How do you grip a surface of β-strands and loops where small hydrophobic side chains sit among glutamates and glutamines? A binder has to cover the greasy spots while accommodating the charges and backbone hydrogen-bonding groups around them. That was the problem at this site on bacterial peptide deformylase.

Target sequence: MSPSTILQLGHPCLRQVAAPVDHVEAPQIQRLIDDLLTTTTATHGVGIAAPQVGESCQVVIIASHPNPRYPEAPAMKPMALINPQIVAHSDEVVSGWEGCLSVPGRRGVVWRYRQVEVAYLDRWGREQQREFSDFVARIVQHEVDHLQGKVFLDRVKQPQDVLDEQTYWQRR

Starting 64-residue minibinder: MKTTVSDFELPDDLTPEERREARRLLRRFIRRLTRRGWTVPPPDPDSLRPPYVRLGGIVARLRR

This is the structural model for those sequences.
Amino acid sequence: MSPSTILQLGHPCLRQVAAPVDHVEAPQIQRLIDDLLTTTTATHGVGIAAPQVGESCQVVIIASHPNPRYPEAPAMKPMALINPQIVAHSDEVVSGWEGCLSVPGRRGVVWRYRQVEVAYLDRWGREQQREFSDFVARIVQHEVDHLQGKVFLDRVKQPQDVLDEQTYWQRR
Amino acid sequence: MKTTVSDFELPDDLTPEERREARRLLRRFIRRLTRRGWTVPPPDPDSLRPPYVRLGGIVARLRR
Repeated sequence: MSPSTILQLGHPCLRQVAAPVDHVEAPQIQRLIDDLLTTTTATHGVGIAAPQVGESCQVVIIASHPNPRYPEAPAMKPMALINPQIVAHSDEVVSGWEGCLSVPGRRGVVWRYRQVEVAYLDRWGREQQREFSDFVARIVQHEVDHLQGKVFLDRVKQPQDVLDEQTYWQRR
Repeated sequence: MKTTVSDFELPDDLTPEERREARRLLRRFIRRLTRRGWTVPPPDPDSLRPPYVRLGGIVARLRR
């Protein structure tokens, strides 16, 4: 299976509120999940949301792993979250750099809840409710934003908190 | 913001035993949040679904 094209800002799908998935085990949804997993792997991403490949439905992949962009990212088995909803979060927030293939060439400082509790369906339609912390919590919040038509730039507080990617790497 | 058990709706078709168990689990959830200083997010007016939490096999939905 070839990786899908990732849509960039300007495409209307990135600004739509994604529809809930009614039948998780439907072949179309299972193929979408596999496509998102393939695309995330091929792009060395830590997560992706279905709207980024032109599918306006509530499917995201969380796939944290150490990489040059995030050397301290914890490793985990990639997982699909269907119809995810943040049901509770810490009062504590933390800042961190984020980037997104749908916003090429830019990175920004974004404040996220340190911890979130999320209700979701796994890829087989089984109901789950779990806590995520730190970097994985950041990924979850980033991908859930895509399901609400939001990108990380919408959450940057000040213009100086956005850098072009080349400058970002030069300052590291 | 203090979220309480009464802020949630339980399904109409629960037996009395199921309703008691669901309330017990919901109180534990709320107590856990309070102890940790955690918050239930407010309803999103653009969402077709109210916020919810699962309590075993029972879904509780935030009224607000």

All the structures and outcomes here were computed, and none was checked by experiment.

In the starting model, the binder's helix offered R32 and R36 to the target's acidic E117/E131 patch. The following loop laid W38 and P41 against the target strand around H89, and a binder strand made backbone hydrogen bonds from Y52 to target Q85 and from R54 to target Q129. Each mutant was built on, and compared with, the best design so far, which I'll call the template.

P51Y with R54D was predicted to bind more weakly. Binder P51 had only grazed target Q85, but R54 had formed a salt bridge with target E127. Aspartate there could turn attraction into repulsion, although the mutant gave no reliable pose in which to check.

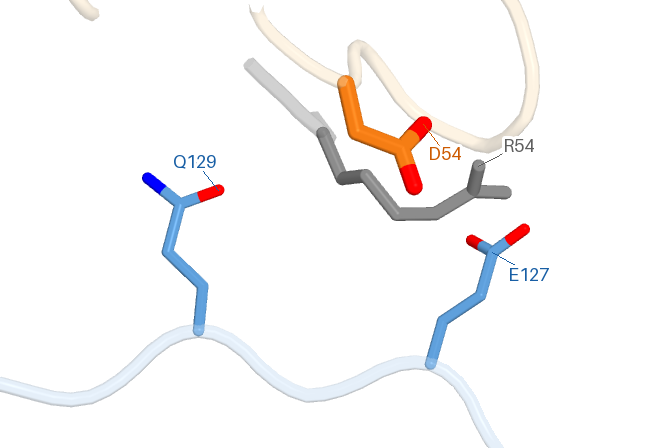
R54D near target E127 and Q129, with the old side chain gray, the new one orange and target residues blue. Dashes in these pictures mark polar contacts in a single prediction; a bond that most other predictions lack is treated as absent in the text.

Computed binding also went down for R49V with R54E. In the binder loop, R49 had rested on target P20, and the mutant could not be placed with confidence. An acid facing target E127 was again a suspect, but shortening residue 49 may have contributed.

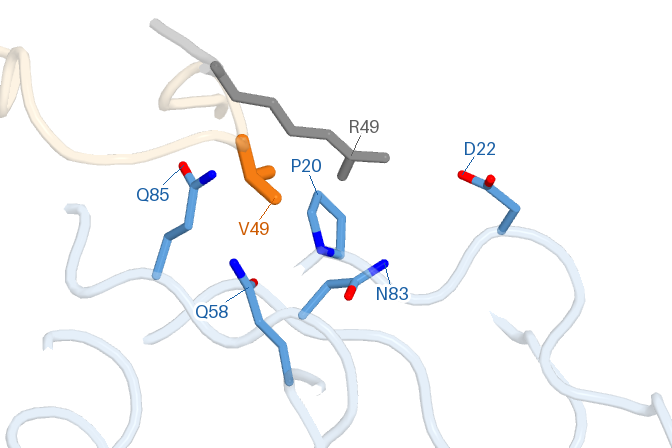
R49V beside target P20, D22 and N83.

R54F alone was predicted to strengthen binding, and it became the template. Phenylalanine gave up the salt bridge, kept the backbone bond to target Q129, and spread across target A119, Y120, E127 and Q128. Elsewhere, binder Y52 gained a hydrogen bond to the target N83 backbone, while G37 lost its backbone bond to target D91. Broader packing apparently outweighed the charge pair.

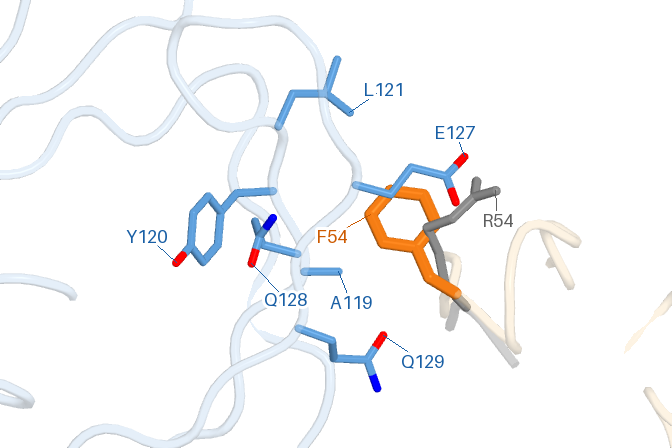
R54F among target A119, Y120, E127 and Q128.

The F29M, G57M mutant was expected to be a much weaker binder. Helix residue F29 had lightly touched target V87, A88, E117 and Q129, and loop residue G57 had skimmed target E127. With no trustworthy pose, the contacts could not explain so large a drop.

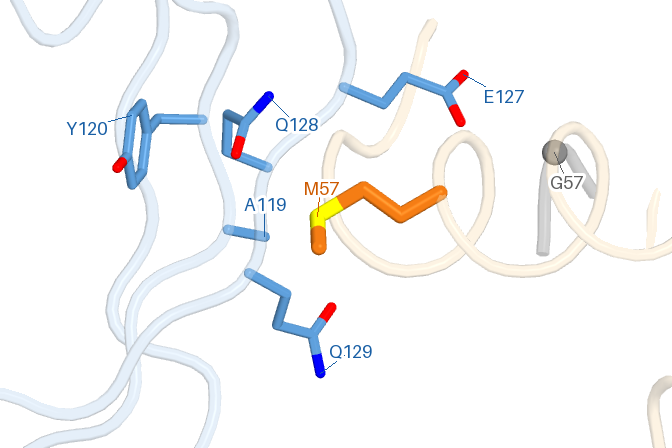
G57M laid onto the earlier design's pose, near target E127 and Q128.

F29L with G57S was likewise predicted to impair binding severely, again without a dependable pose. Both pairs removed an aromatic ring and a glycine from the binder. Either the ring's shape or glycine's small size and backbone freedom could have mattered.

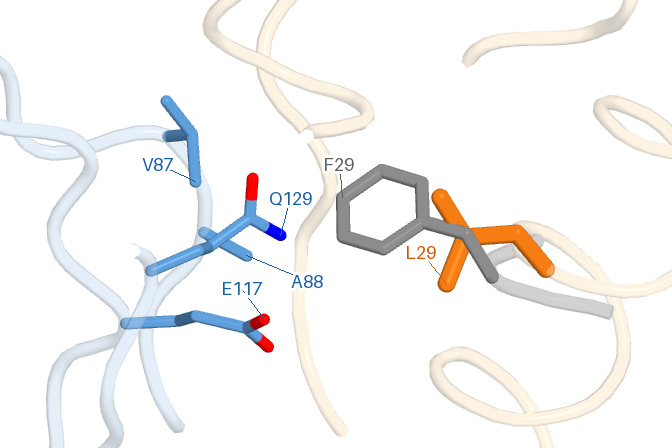
F29L facing target V87, A88, E117 and Q129.

D44L left computed binding about the same. Leucine turned a glancing contact between the binder loop and target Q148 into closer packing, seemingly to little effect, and it was not kept.

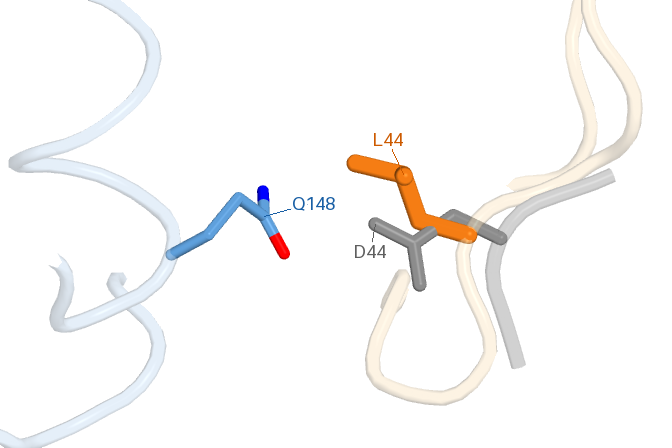
D44L next to target Q148.

P41Y was predicted to weaken binding. The binder's loop proline had nestled against target I86, V87 and H89. Tyrosine retained only V87, though it added a backbone hydrogen bond there, and binder R32 lost its salt bridge to target E131. Proline's compact, rigid ring probably fitted this strand better.

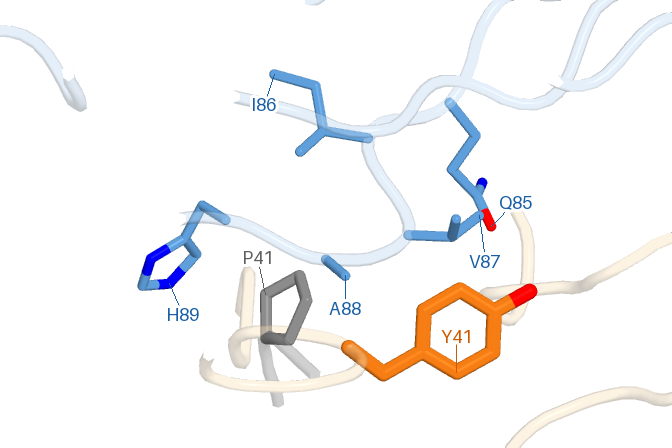
P41Y along target I86, V87 and H89.

With Y52F, predicted binding was essentially unchanged, as was the template. Removing the hydroxyl cost the hydrogen bond to target N83, while the backbone bond to target Q85 and the packing against Q85 and A119 survived. The hydroxyl thus looked dispensable.

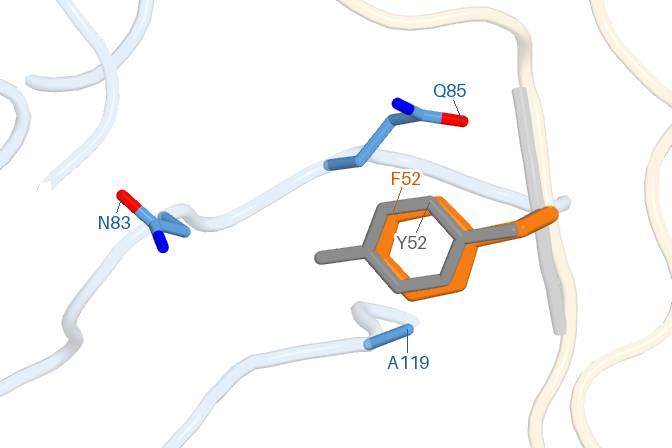
Y52F with target N83, Q85 and A119.

L33Q made no real difference to computed binding either, and was set aside. Glutamine preserved this helix position's contact with target A88 and added a hydrogen bond to target E117. Binder P50 lost a backbone bond to target Q85, so gains and losses may have cancelled.

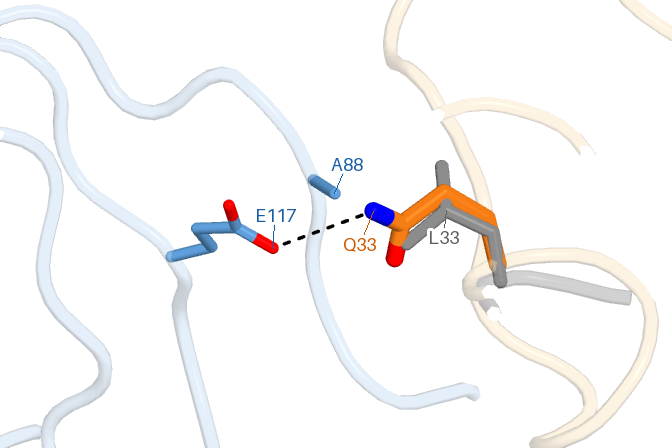
L33Q beside target A88 and E117.

F29W with V53L was predicted to bind more tightly, and both mutations entered the template. Where phenylalanine had only brushed the surface, tryptophan settled against target V87 and E117 and hydrogen-bonded to E117. An indole offers a broad face and an NH donor, a plausible match for that mixed patch. On the binder strand, L53 touched target V87 more loosely than valine had. The contacts pointed toward W29, but neither mutation was tried alone.

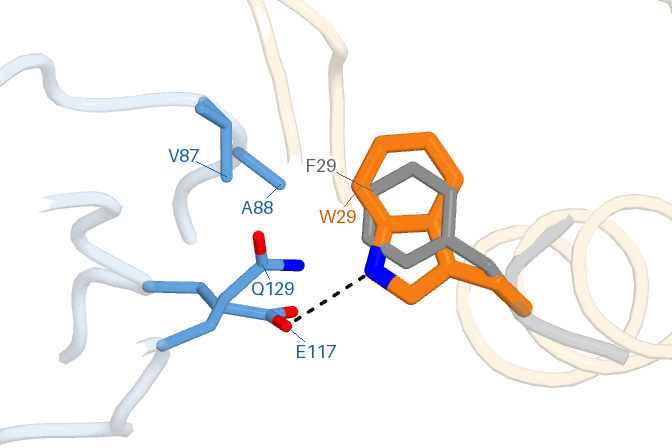
F29W facing target V87, A88, E117 and Q129.

For R36P with L48M, computed binding went down. Methionine extended the binder loop's contact from target A19 and P20 to V17 and A18 as well. Proline, however, removed the salt bridge to target E131 and may have distorted the helix, where W29 lost its hydrogen bond to target E117.

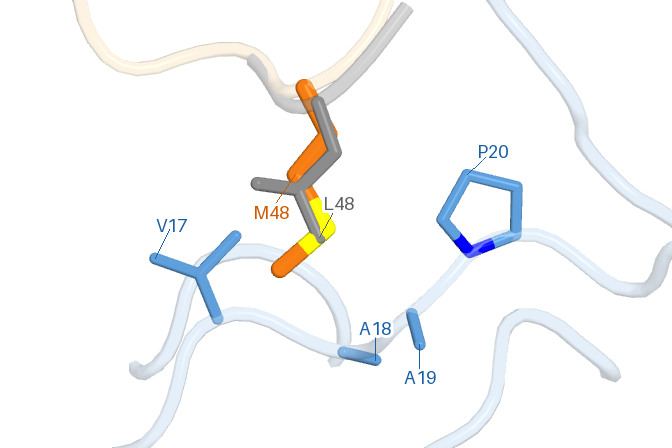
L48M against target V17, A18, A19 and P20.

R36A with G57S was expected to give a far weaker binder. No convincing pose emerged. Alanine could not replace the arginine's salt bridge to target E131, but every mutant lacking binder G57 had fared very badly, so the blame could not be assigned.

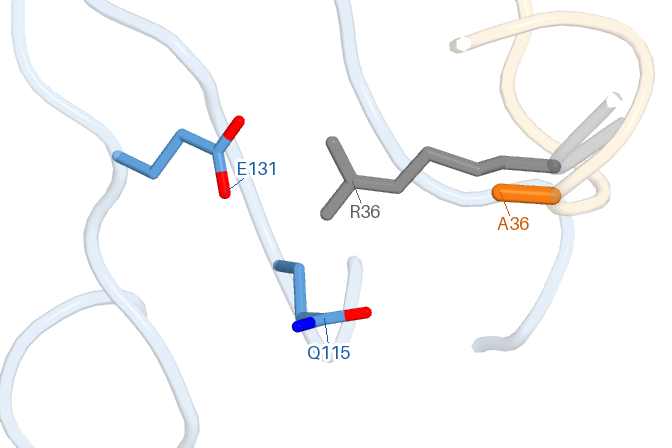
R36A near target Q115 and E131.

L33E with L53Y was predicted to weaken binding sharply. Tyrosine reached target N83 and A119, while glutamate still touched target A88 but brought negative charge close to E117 and E131. Binder R32 also lost its salt bridge to target E117. Since neutral glutamine had been tolerated at position 33, repulsion seemed the likeliest cause, though the bulky tyrosine could have contributed.

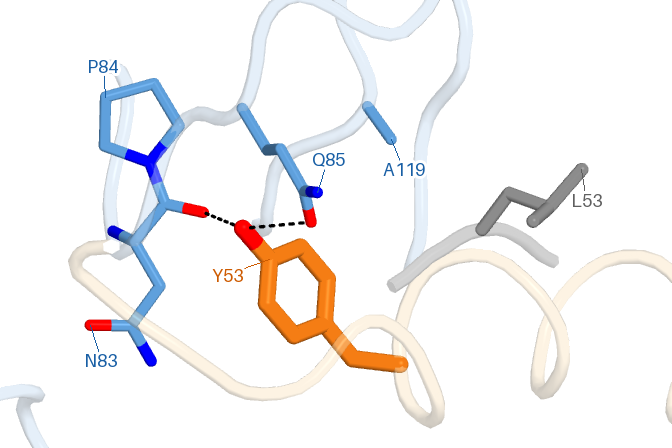
L53Y near target N83 and A119, with the old binder laid onto the new pose.

L48P with Y52V was predicted to improve binding, and both were carried forward. Proline lay against target V17 and P20, where leucine had covered A19 and P20. Valine shed the tyrosine's side-chain contacts but kept the backbone bond to target Q85, and binder P50 regained its own bond to that residue. Perhaps proline stiffened the loop while β-branched valine favored the strand; the contacts alone did not explain the gain.

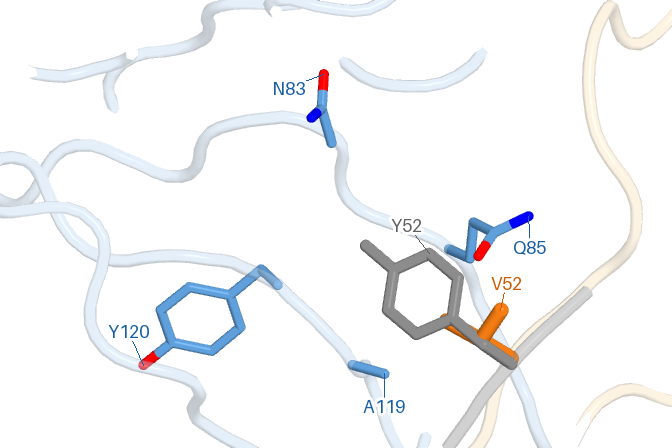
Y52V with target N83, Q85 and A119.

D46N with R49T left predicted binding roughly level, so the template stayed. Binder residue 46 remained at the fringe of target V17. Threonine kept the arginine's contact with target P20 and traded a hydrogen bond to the target N83 backbone for one to Q85, apparently an even exchange.

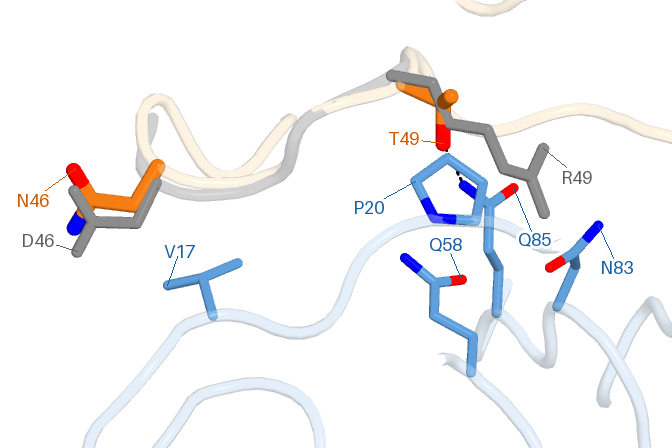
R49T and D46N around target V17, P20, N83 and Q85.

E18Q with S47L was expected to bind about as well as the template and was not adopted. Binder helix position 18 made no lasting contact in either form. Leucine at loop position 47 leaned on target Q148 more than serine had, with no evident benefit, much as at position 44.

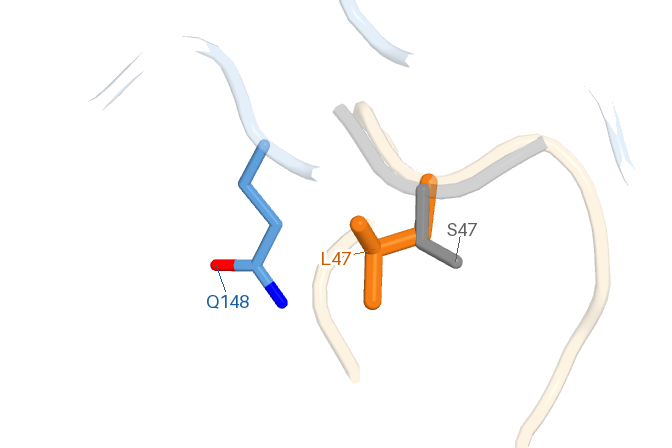
S47L next to target Q148.

The best design overall carried F29W, L48P, Y52V, V53L and R54F. It was predicted to bind far more tightly than the start, with a confidently modelled interface.

Final sequence: MKTTVSDFELPDDLTPEERREARRLLRRWIRRLTRRGWTVPPPDPDSPRPPVLFLGGIVARLRR

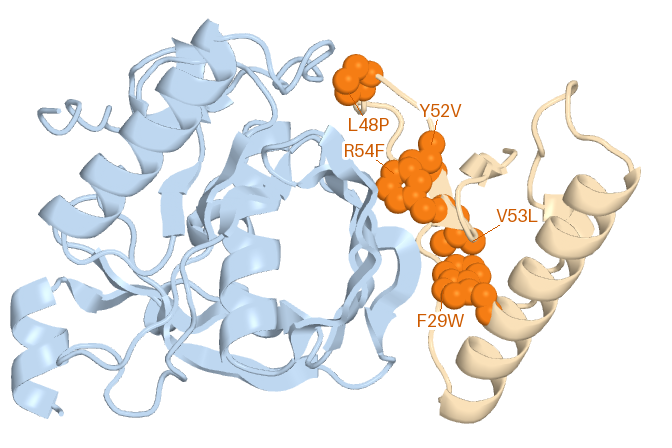
The final complex, with the target pale blue, the binder pale orange and side chains that differ from the start as orange spheres.

For this target, the predictions favored two aromatic additions to the binder: phenylalanine at 54 over target A119, Y120, E127 and Q128, and tryptophan at 29 (introduced with L53) against target V87 and E117. Binder W38 and T39, never varied, held the region around target H89, with proline preferred to tyrosine at 41. R32 and R36 supplied positive charge for target E117 and E131, and P48 covered target V17 and P20. Backbone hydrogen bonds from binder positions 50, 52 and 54 tied down target Q85 and Q129, and position 52 needed no ring.

The predictions argued against acids at binder positions 33 and 54, and against giving up R36, G57 or the aromatic ring at 29, although each of those warnings came from paired mutations. Extra hydrophobic contact with target Q148 brought no computed gain.